Our target is biogenesis of lysosome-related organelles complex 1 subunit 1, from Zymoseptoria.

Its sequence is: MGNPAAIARAERCMVRYDHAYDAVVDMRILVDQDHQVLNTTSQAWAAELGLLETAIEVFRSSDDGIRSTTRDSLIALATRFNQLENTMAVLNNRWEIRVALLEGLEAELDVATVRMEYFMNLAGGDDGGNDDAQFDPDLQDEE

Our starting minibinder is: KKKKSFLKAIKLLLNRIEDRYEELAAQISDSDDDDDDDDEDDRELAKLYFRLFTSVTKWLNIFRKFYSR

Structure prediction before any mutation:
């Protein structure tokens, strides 16, 4: 291995790979966290919707003596449901954004992986008399 | 399995909300009593049902995408 330029290039590709790998891992954690919270929150949303429907029926069947009380209960549940929907909307939007970011990061990692493997093989195979130094751009974007 | 059952339950709830809205809308259209506080409650309930129908329709579409990924 007396080719310091090839070794240095392979080392830069390893650094880029490590960076891209860490970025994917970090984003996967965030996407998984949002997915788990969304799944839990959507089930809470369905349960609260059922409670709200029940509160509407209780209010509609109330006589005048208790209607003010059942109206207040209905208003409280409707308010809580609106707050939950706002939370779900924020979470869903963030999850969608993070999924799109992850797809881009995964594409970057794929490129970094192929480049690292190519230049590591080039640096390691240099003393074997291998004349396969030409790049194959069909597999990877050189720029 | 679990997500298919969830979506089905939400669809059934949506249908029930729509039915209740149509019942209430018919009651409101037949009312001409200005002094009846029940008419104001019925109008507020109709608004709530419409909001629920819109919300459930939106989230049902979102959940279909969410669980297909």
């Amino acid at each position: 291995m007396g080719n310091p330029a090839a070794i240095a290039r392979a080392e830069r590709c390893m650094v880029r790979y490590d960076h891209a790998y860490d970025a994917v891992v970090d984003m996967r954690i965030l996407v998984d966290q949002d997915h788990q919270v969304l799944n839990t929150t959507s089930q809470a949303w369905a349960a609260e919707l059922g409670l709200l429907e029940t509160a509407i029926e209780v209010f509609r069947s109330s006589d005048d003596g208790i209607r003010s009380t059942t109206r207040d209960s209905l208003i409280a549940l409707a308010t809580r449901f609106n707050q939950l929907e706002n939370t779900m909307a924020v979470l869903n939007n963030r999850w969608e954004i993070r999924v799109a970011l992850l797809e881009g990061l995964e594409a970057e990692l794929d490129v970094a992986t192929v480049r690292m493997e190519y230049f590591m093989n080039l640096a390691g195979g240099d003393d074997g008399g291998n004349d396969d130094a030409q790049f194959d751009p069909d597999l990877q974007d050189e720029e | 399995k679990k997500k298919k059952s969830f979506l089905k339950a939400i669809k059934l709830l949506l249908n029930r909300i729509e039915d209740r809205y149509e019942e209430l809308a018919a009651q409101i259209s037949d009312s001409d009593d200005d002094d009846d506080d029940d008419d104001e409650d019925d109008r507020e309930l109709a608004k709530l049902y419409f909001r629920l129908f819109t919300s459930v329709t939106k989230w049902l579409n979102i959940f279909r995408k969410f669980y297909s990924r």

Every structure and outcome here is computed, so real binding may behave differently.

We begin with the binder mutations D38E, L45Y, V56F and W59E. Asp38 has no steady partner, Leu45 touches target Ile56, Phe59 and Arg60, Val56 meets target Trp45 and Leu49, and Trp59 lies across target Trp45, Met88, Ala89 and Asn92. The calculation strongly disfavors this design, and we drop it. No reliable pose emerges, plausibly because a charge replaces a large packing ring while bulkier side chains crowd the same helix.

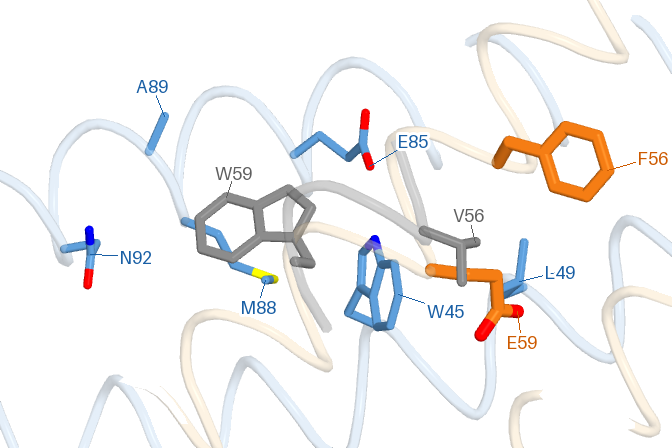
W59E and V56F are laid onto the parent's pose near target Trp45, Leu49 and Met88, with old side chains gray, new ones orange and target residues blue. Here and below, any dashes link polar atoms that lie close in one sampled model; some don't hold up in repeat predictions, and the text doesn't count them.

Next come I10G, D38W, F66M and R69Y. Ile10 touches target Trp45 and Ala46, Asp38 is free, Phe66 meets target His35, Leu38 and Trp95, and Arg69 leans on that same tryptophan. The result is computed to be neutral, so the parent sequence stays. Gly10 and Trp38 hold no contacts, Met66 shifts toward target Asn39, and Tyr69 spreads over target Val31, His35, Trp95 and Val99. Gains and losses may cancel.

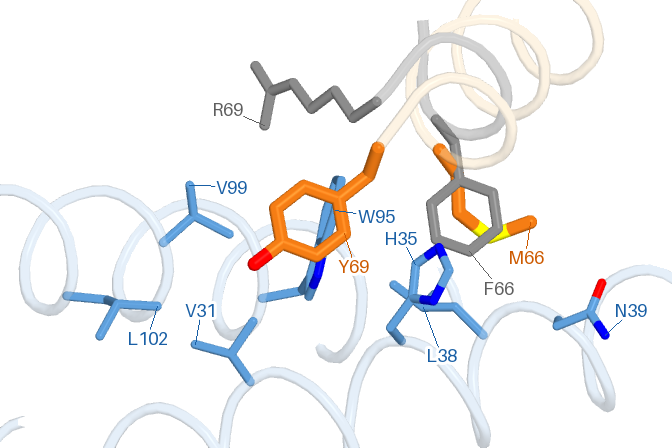
F66M and R69Y appear with target His35, Leu38, Trp95 and Val99.

Now pair Y49K with R69Y. Tyr49, in the second helix, touches target Ile56 and hydrogen-bonds to target Glu57, while the terminal Arg69 rests on target Trp95. This is predicted to destabilize the complex greatly, and the binder cannot be placed with confidence. Since R69Y has just appeared in a neutral design, suspicion falls on losing Tyr49.

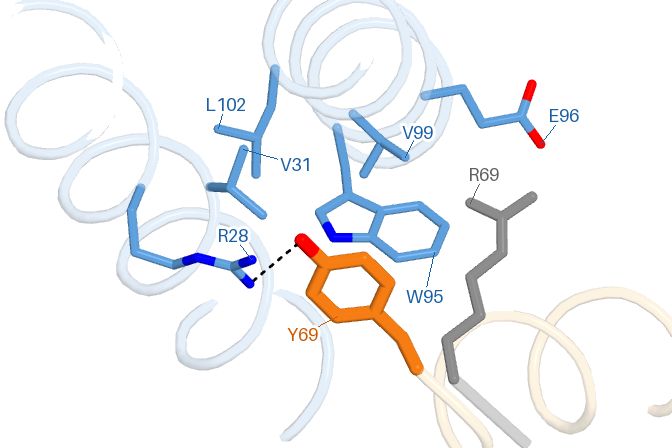
R69Y is shown near target Val31, Trp95 and Val99.

What about V56I and F66L? Val56 sits against target Trp45 and Leu49, and Phe66 against target His35, Leu38 and Trp95. The calculation neither favors nor disfavors the pair, and we keep the parent sequence. Both new side chains retain those partners, suggesting that these sites tolerate modest hydrophobic swaps.

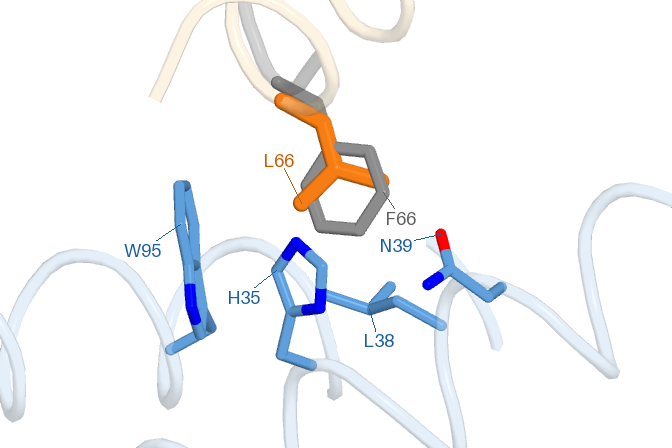
F66L is drawn beside target His35, Leu38 and Trp95.

Consider I17V, R20F, Y49P and F63V. Ile17 touches target Leu49, Arg20 forms a salt bridge with target Glu57, Tyr49 meets target Ile56 and Glu57, and Phe63 contacts target Ser42, Trp45 and Met88. The design is computed to be highly unfavorable, with no dependable pose. Proline probably disrupts the second helix, though any of the four could contribute.

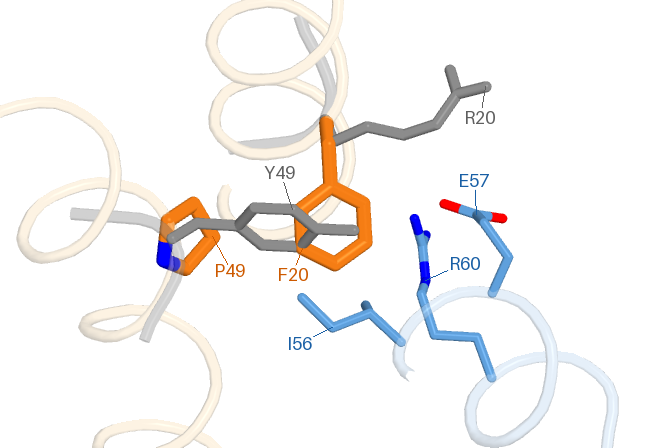
R20F and Y49P are overlaid on the parent's pose by target Ile56, Glu57 and Arg60.

We turn to I10L, L24V, V56I and F66H. Ile10 touches target Trp45 and Ala46, Leu24 grazes target Arg60, Val56 meets target Trp45 and Leu49, and Phe66 contacts target His35, Leu38 and Trp95. Together they are predicted to stabilize the complex, and this becomes the parent sequence. Leu10 keeps target Trp45, Ile56 keeps target Leu49, and Val24 stays marginal. His66 holds target Trp95 and adds a hydrogen bond to target Asn92. A polar ring may suit that mixed surface, but its effect is not isolated.

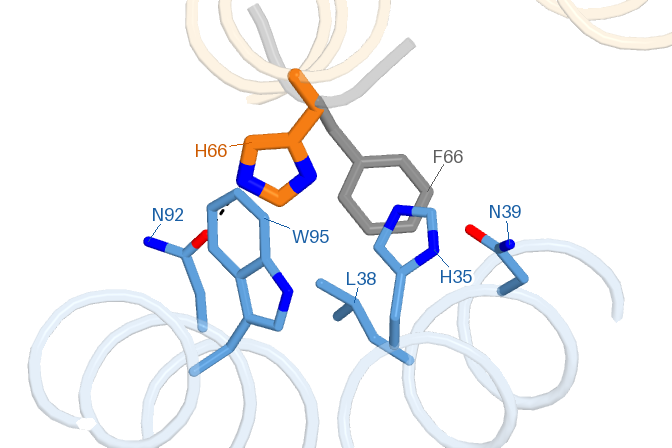
F66H appears among target His35, Leu38, Asn92 and Trp95.

From there we try W59I and Y67S. Trp59 spans target Trp45, Glu85, Met88, Ala89 and Asn92, hydrogen-bonding to the glutamate, while Tyr67 has no steady partner. The pair is strongly disfavored by the calculation. Ile59 reaches only target Leu84, Glu85 and Met88, and Ser67 brushes target Asn39. Isoleucine probably cannot cover the surface that the broad indole ring does.

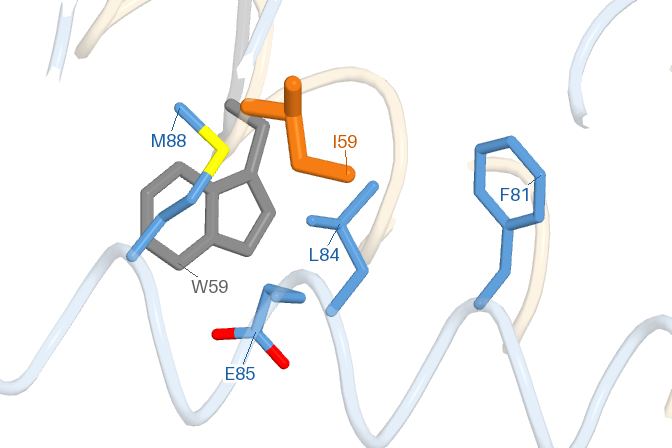
W59I is shown near target Leu84, Glu85 and Met88, with the old binder laid onto the new pose.

Take R51T and H66I. Arg51 hydrogen-bonds to target Asn82, and His66 to target Asn92 while touching target Trp95. This design is computed to be unfavorable. Ile66 still meets the tryptophan, but both hydrogen bonds vanish, and either loss could explain the result.

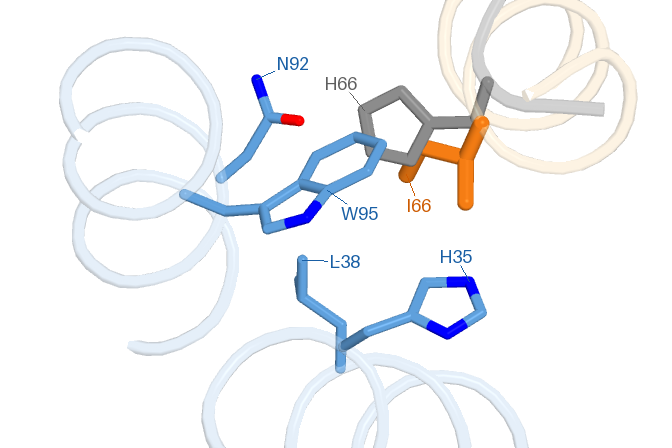
H66I is drawn with target Asn92 and Trp95.

Now we make D41Q and I56S. Asp41 touches target Phe59 and forms salt bridges with target Arg67 and Arg71, and the binder's Ile56 contacts target Leu49. The mutations are predicted to destabilize the complex severely. Gln41 keeps the phenylalanine contact but trades the bridges for a hydrogen bond to target Arg67, and Ser56 meets target Trp45 instead. Lost charge pairing and lost hydrophobic packing are both plausible causes.

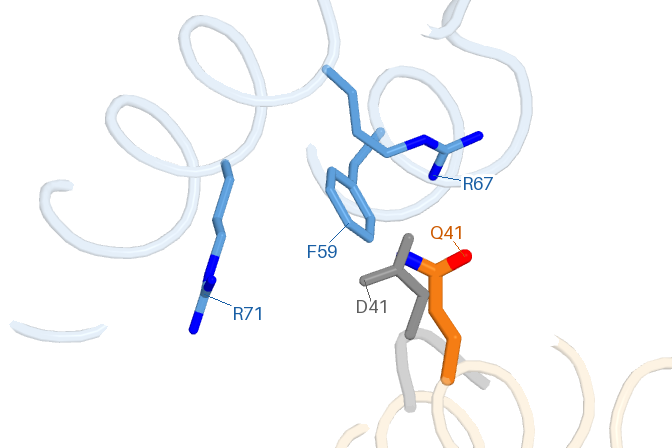
D41Q appears beside target Phe59, Arg67 and Arg71.

Another design combines L10F, R16W, L52E and R69L. Leu10 touches target Trp45, Arg16 pairs with target Glu53, Leu52 rests on target Phe81, and Arg69 skims target Glu103. The calculation disfavors it heavily and finds no convincing pose. A likely culprit is Glu52, which would bring a charge into a hydrophobic patch.

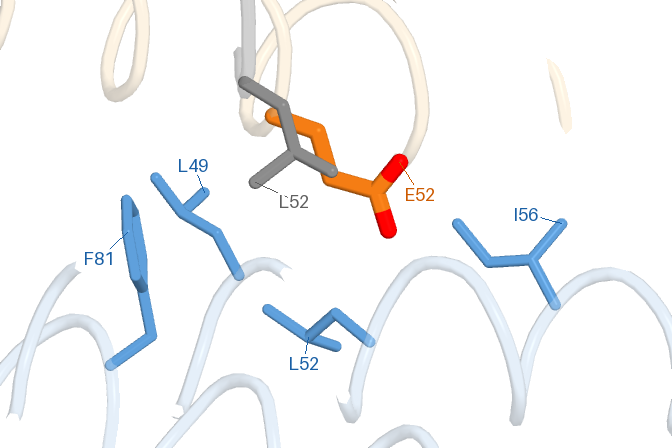
L52E is placed on the parent's pose among target Leu49, Leu52, Ile56 and Phe81.

In the first helix, we try F6H and R16K. Phe6 lies on target Ser42 and Ala46, and Arg16 bridges to target Glu53. The outcome is computed to be unfavorable. His6 hydrogen-bonds to target Ser42 but leaves the alanine, Lys16 preserves the bridge, and binder Tyr49 loses its hydrogen bond. These mixed changes offer no clear cause.

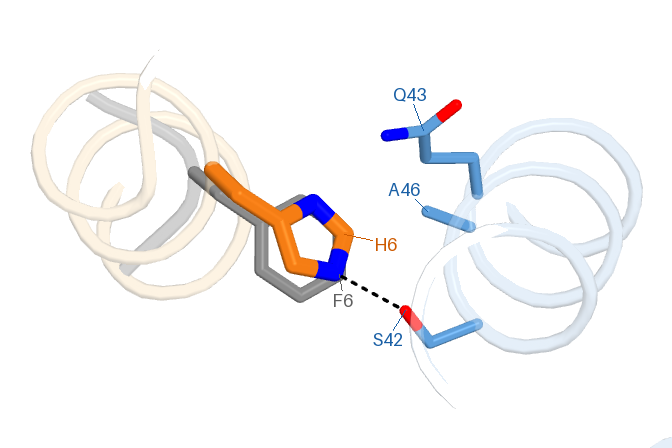
F6H is shown with target Ser42, Gln43 and Ala46.

Then come F6L and K58E. Phe6 contacts target Ser42 and Ala46, while Lys58 only just reaches target Glu85. This pair is predicted to destabilize the complex. Leu6 makes only glancing contact, and Glu58 has no steady partner. Placing an acid near target Glu85 may cost something, though we cannot separate the two mutations.

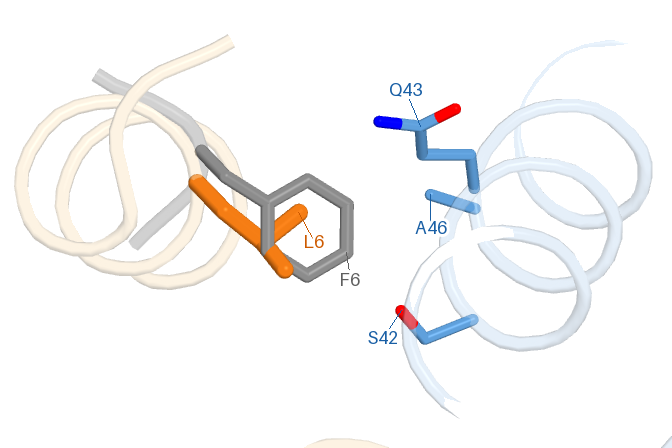
F6L is drawn against target Ser42, Gln43 and Ala46.

Next are F6M, L48M, Y49K and Y67E. Phe6 meets target Ser42 and Ala46, Leu48 touches target Ile56 and Leu74, Tyr49 engages target Ile56 and Glu57, and Tyr67 is free. The calculation disfavors the combination. Both methionines keep the old partners, and Glu67 finds none. Lys49 gains a salt bridge to target Glu57 but sits near target Arg60, where repulsion may outweigh that gain.

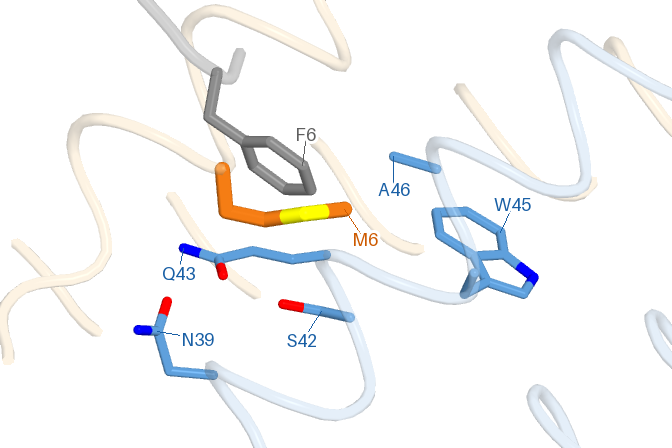
F6M appears near target Ser42, Gln43, Trp45 and Ala46.

Suppose we make F6G and Y67A, with Phe6 on target Ser42 and Ala46 and Tyr67 still unpartnered. The complex is predicted to be about equally stable, and the parent sequence stands. Neither new residue holds a contact, and binder Tyr49 loses its hydrogen bond. So the Phe6 ring looks dispensable, and the preceding setbacks may owe more to the accompanying mutations.

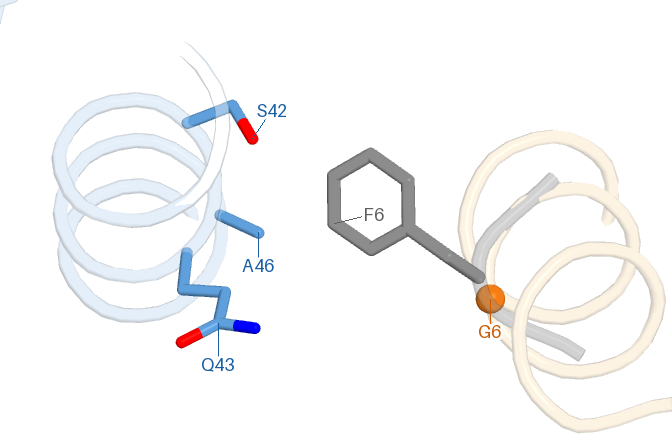
F6G is shown beside target Ser42, Gln43 and Ala46.

Now consider L13K and F63L. Leu13, in the first helix, touches target Leu49, and Phe63, in the second, touches target Ser42 and Met88. The calculation favors this design, which becomes the parent sequence. Lys13 keeps the leucine contact and adds a salt bridge to target Glu53, while Leu63 settles against target Leu38 and Ser42. Lysine plausibly suits this boundary, with its carbon chain packing and its tip pairing, but Leu63 may contribute too.

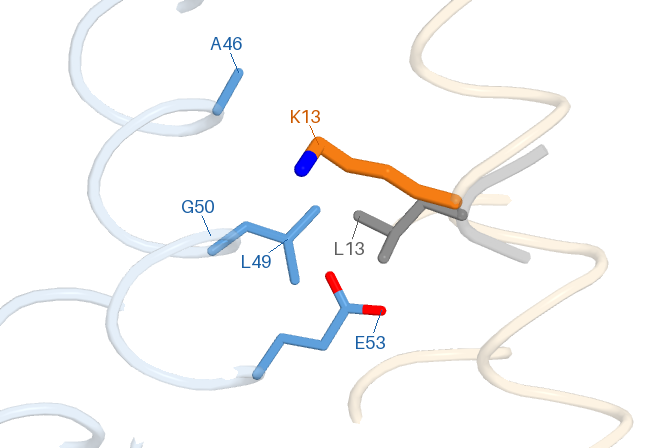
L13K is drawn with target Leu49 and Glu53.

We follow with Y49E and L52I. Tyr49 contacts target Ile56 and Glu57, and the binder's Leu52 nestles among target Leu49, Leu52 and Phe81. The pair is computed to be very unfavorable. Glu49 leaves target Ile56 and bridges to target Arg60, which loses its bridge to binder Glu23. Ile52 no longer reaches target Phe81. The design seems to give up packing merely to exchange one salt bridge for another.

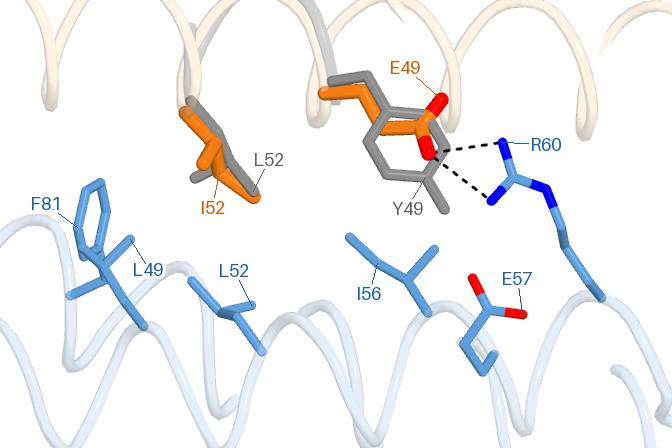
L52I and Y49E appear among target Leu49, Ile56, Arg60 and Phe81.

What happens with R20G and R69Y? Arg20 pairs with target Glu57 while lying close to target Arg60, and Arg69 touches target Trp95 and Val99. These mutations are predicted to stabilize the complex, and both enter the parent sequence. Gly20 has no steady contact, binder Glu23 now also packs against target Arg60, and Tyr69 keeps both partners. Relief of charge repulsion, an aromatic ring on a hydrophobic patch, or both could be responsible.

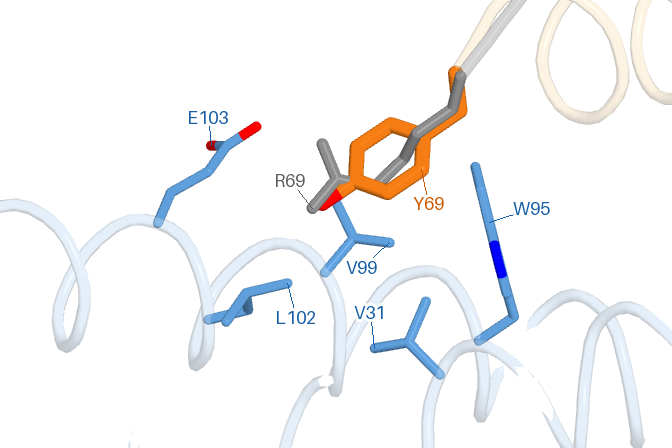
R69Y is shown by target Trp95, Val99 and Leu102.

Now take I17F and Y49K. Ile17 grazes target Glu53, and Tyr49 rests on target Ile56. The design is disfavored by the calculation, and we set it aside. Phe17 lies against target Glu53, while Lys49 keeps the isoleucine contact but approaches target Arg60, whose bridge to binder Glu23 disappears. Repulsion from that arginine is again a reasonable suspect.

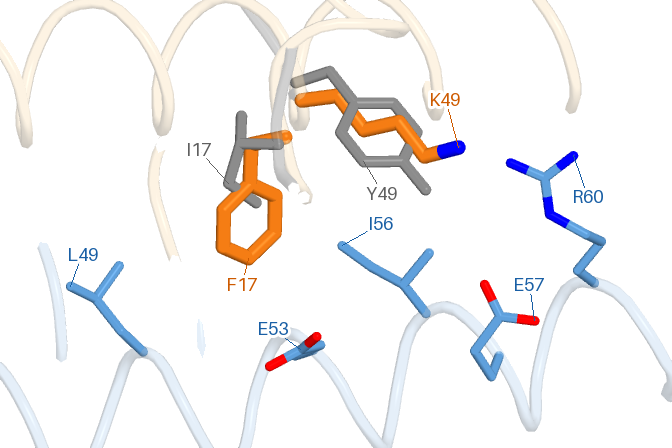
Y49K and I17F are drawn with target Glu53, Ile56 and Arg60.

The best design therefore carries I10L, L13K, R20G, L24V, V56I, F63L, F66H and R69Y. It is computed to be far more favorable than the start, with a confidently predicted interface.

Its sequence is: KKKKSFLKALKLKLNRIEDGYEEVAAQISDSDDDDDDDDEDDRELAKLYFRLFTSITKWLNILRKHYSY

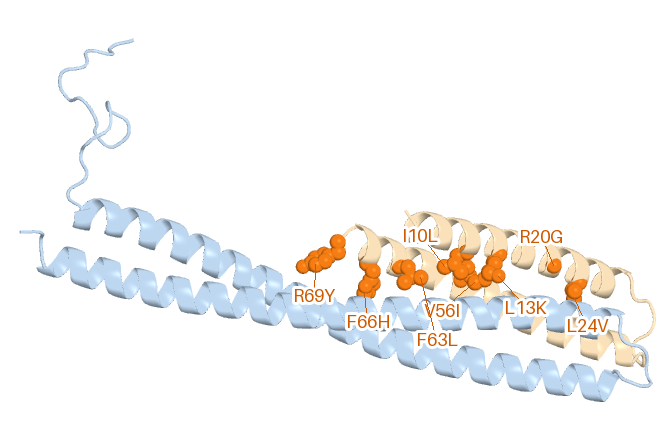
The whole complex shows the target in pale blue and the binder in pale orange, with side chains that differ from the start as orange spheres.

So what does this target want? The predictions favor a hydrophobic stripe along the binder's second helix. Binder Leu45, Leu48 and Tyr49 surround target Ile56, binder Leu52 and Ile56 cover target Leu49, and binder Trp59 spreads from target Trp45 to Asn92. Every design replacing Tyr49, Leu52 or Trp59 in the binder fares worse, although always alongside other mutations. For Tyr49, the ring seems to matter more than the hydrogen bond, which the best design lacks.

Around that stripe, the predictions favor complementary charges: binder Lys13 and Arg16 facing target Glu53, binder Glu23 facing target Arg60, and binder Asp41 facing target Arg67 and Arg71. Near the binder's end, they are consistent with a hydrogen-bonding ring at position 66 and an aromatic at 69, both against target Trp95. They argue against putting positive charge beside target Arg60, proline within the second helix, or acidic or small polar side chains at the stripe's hydrophobic positions.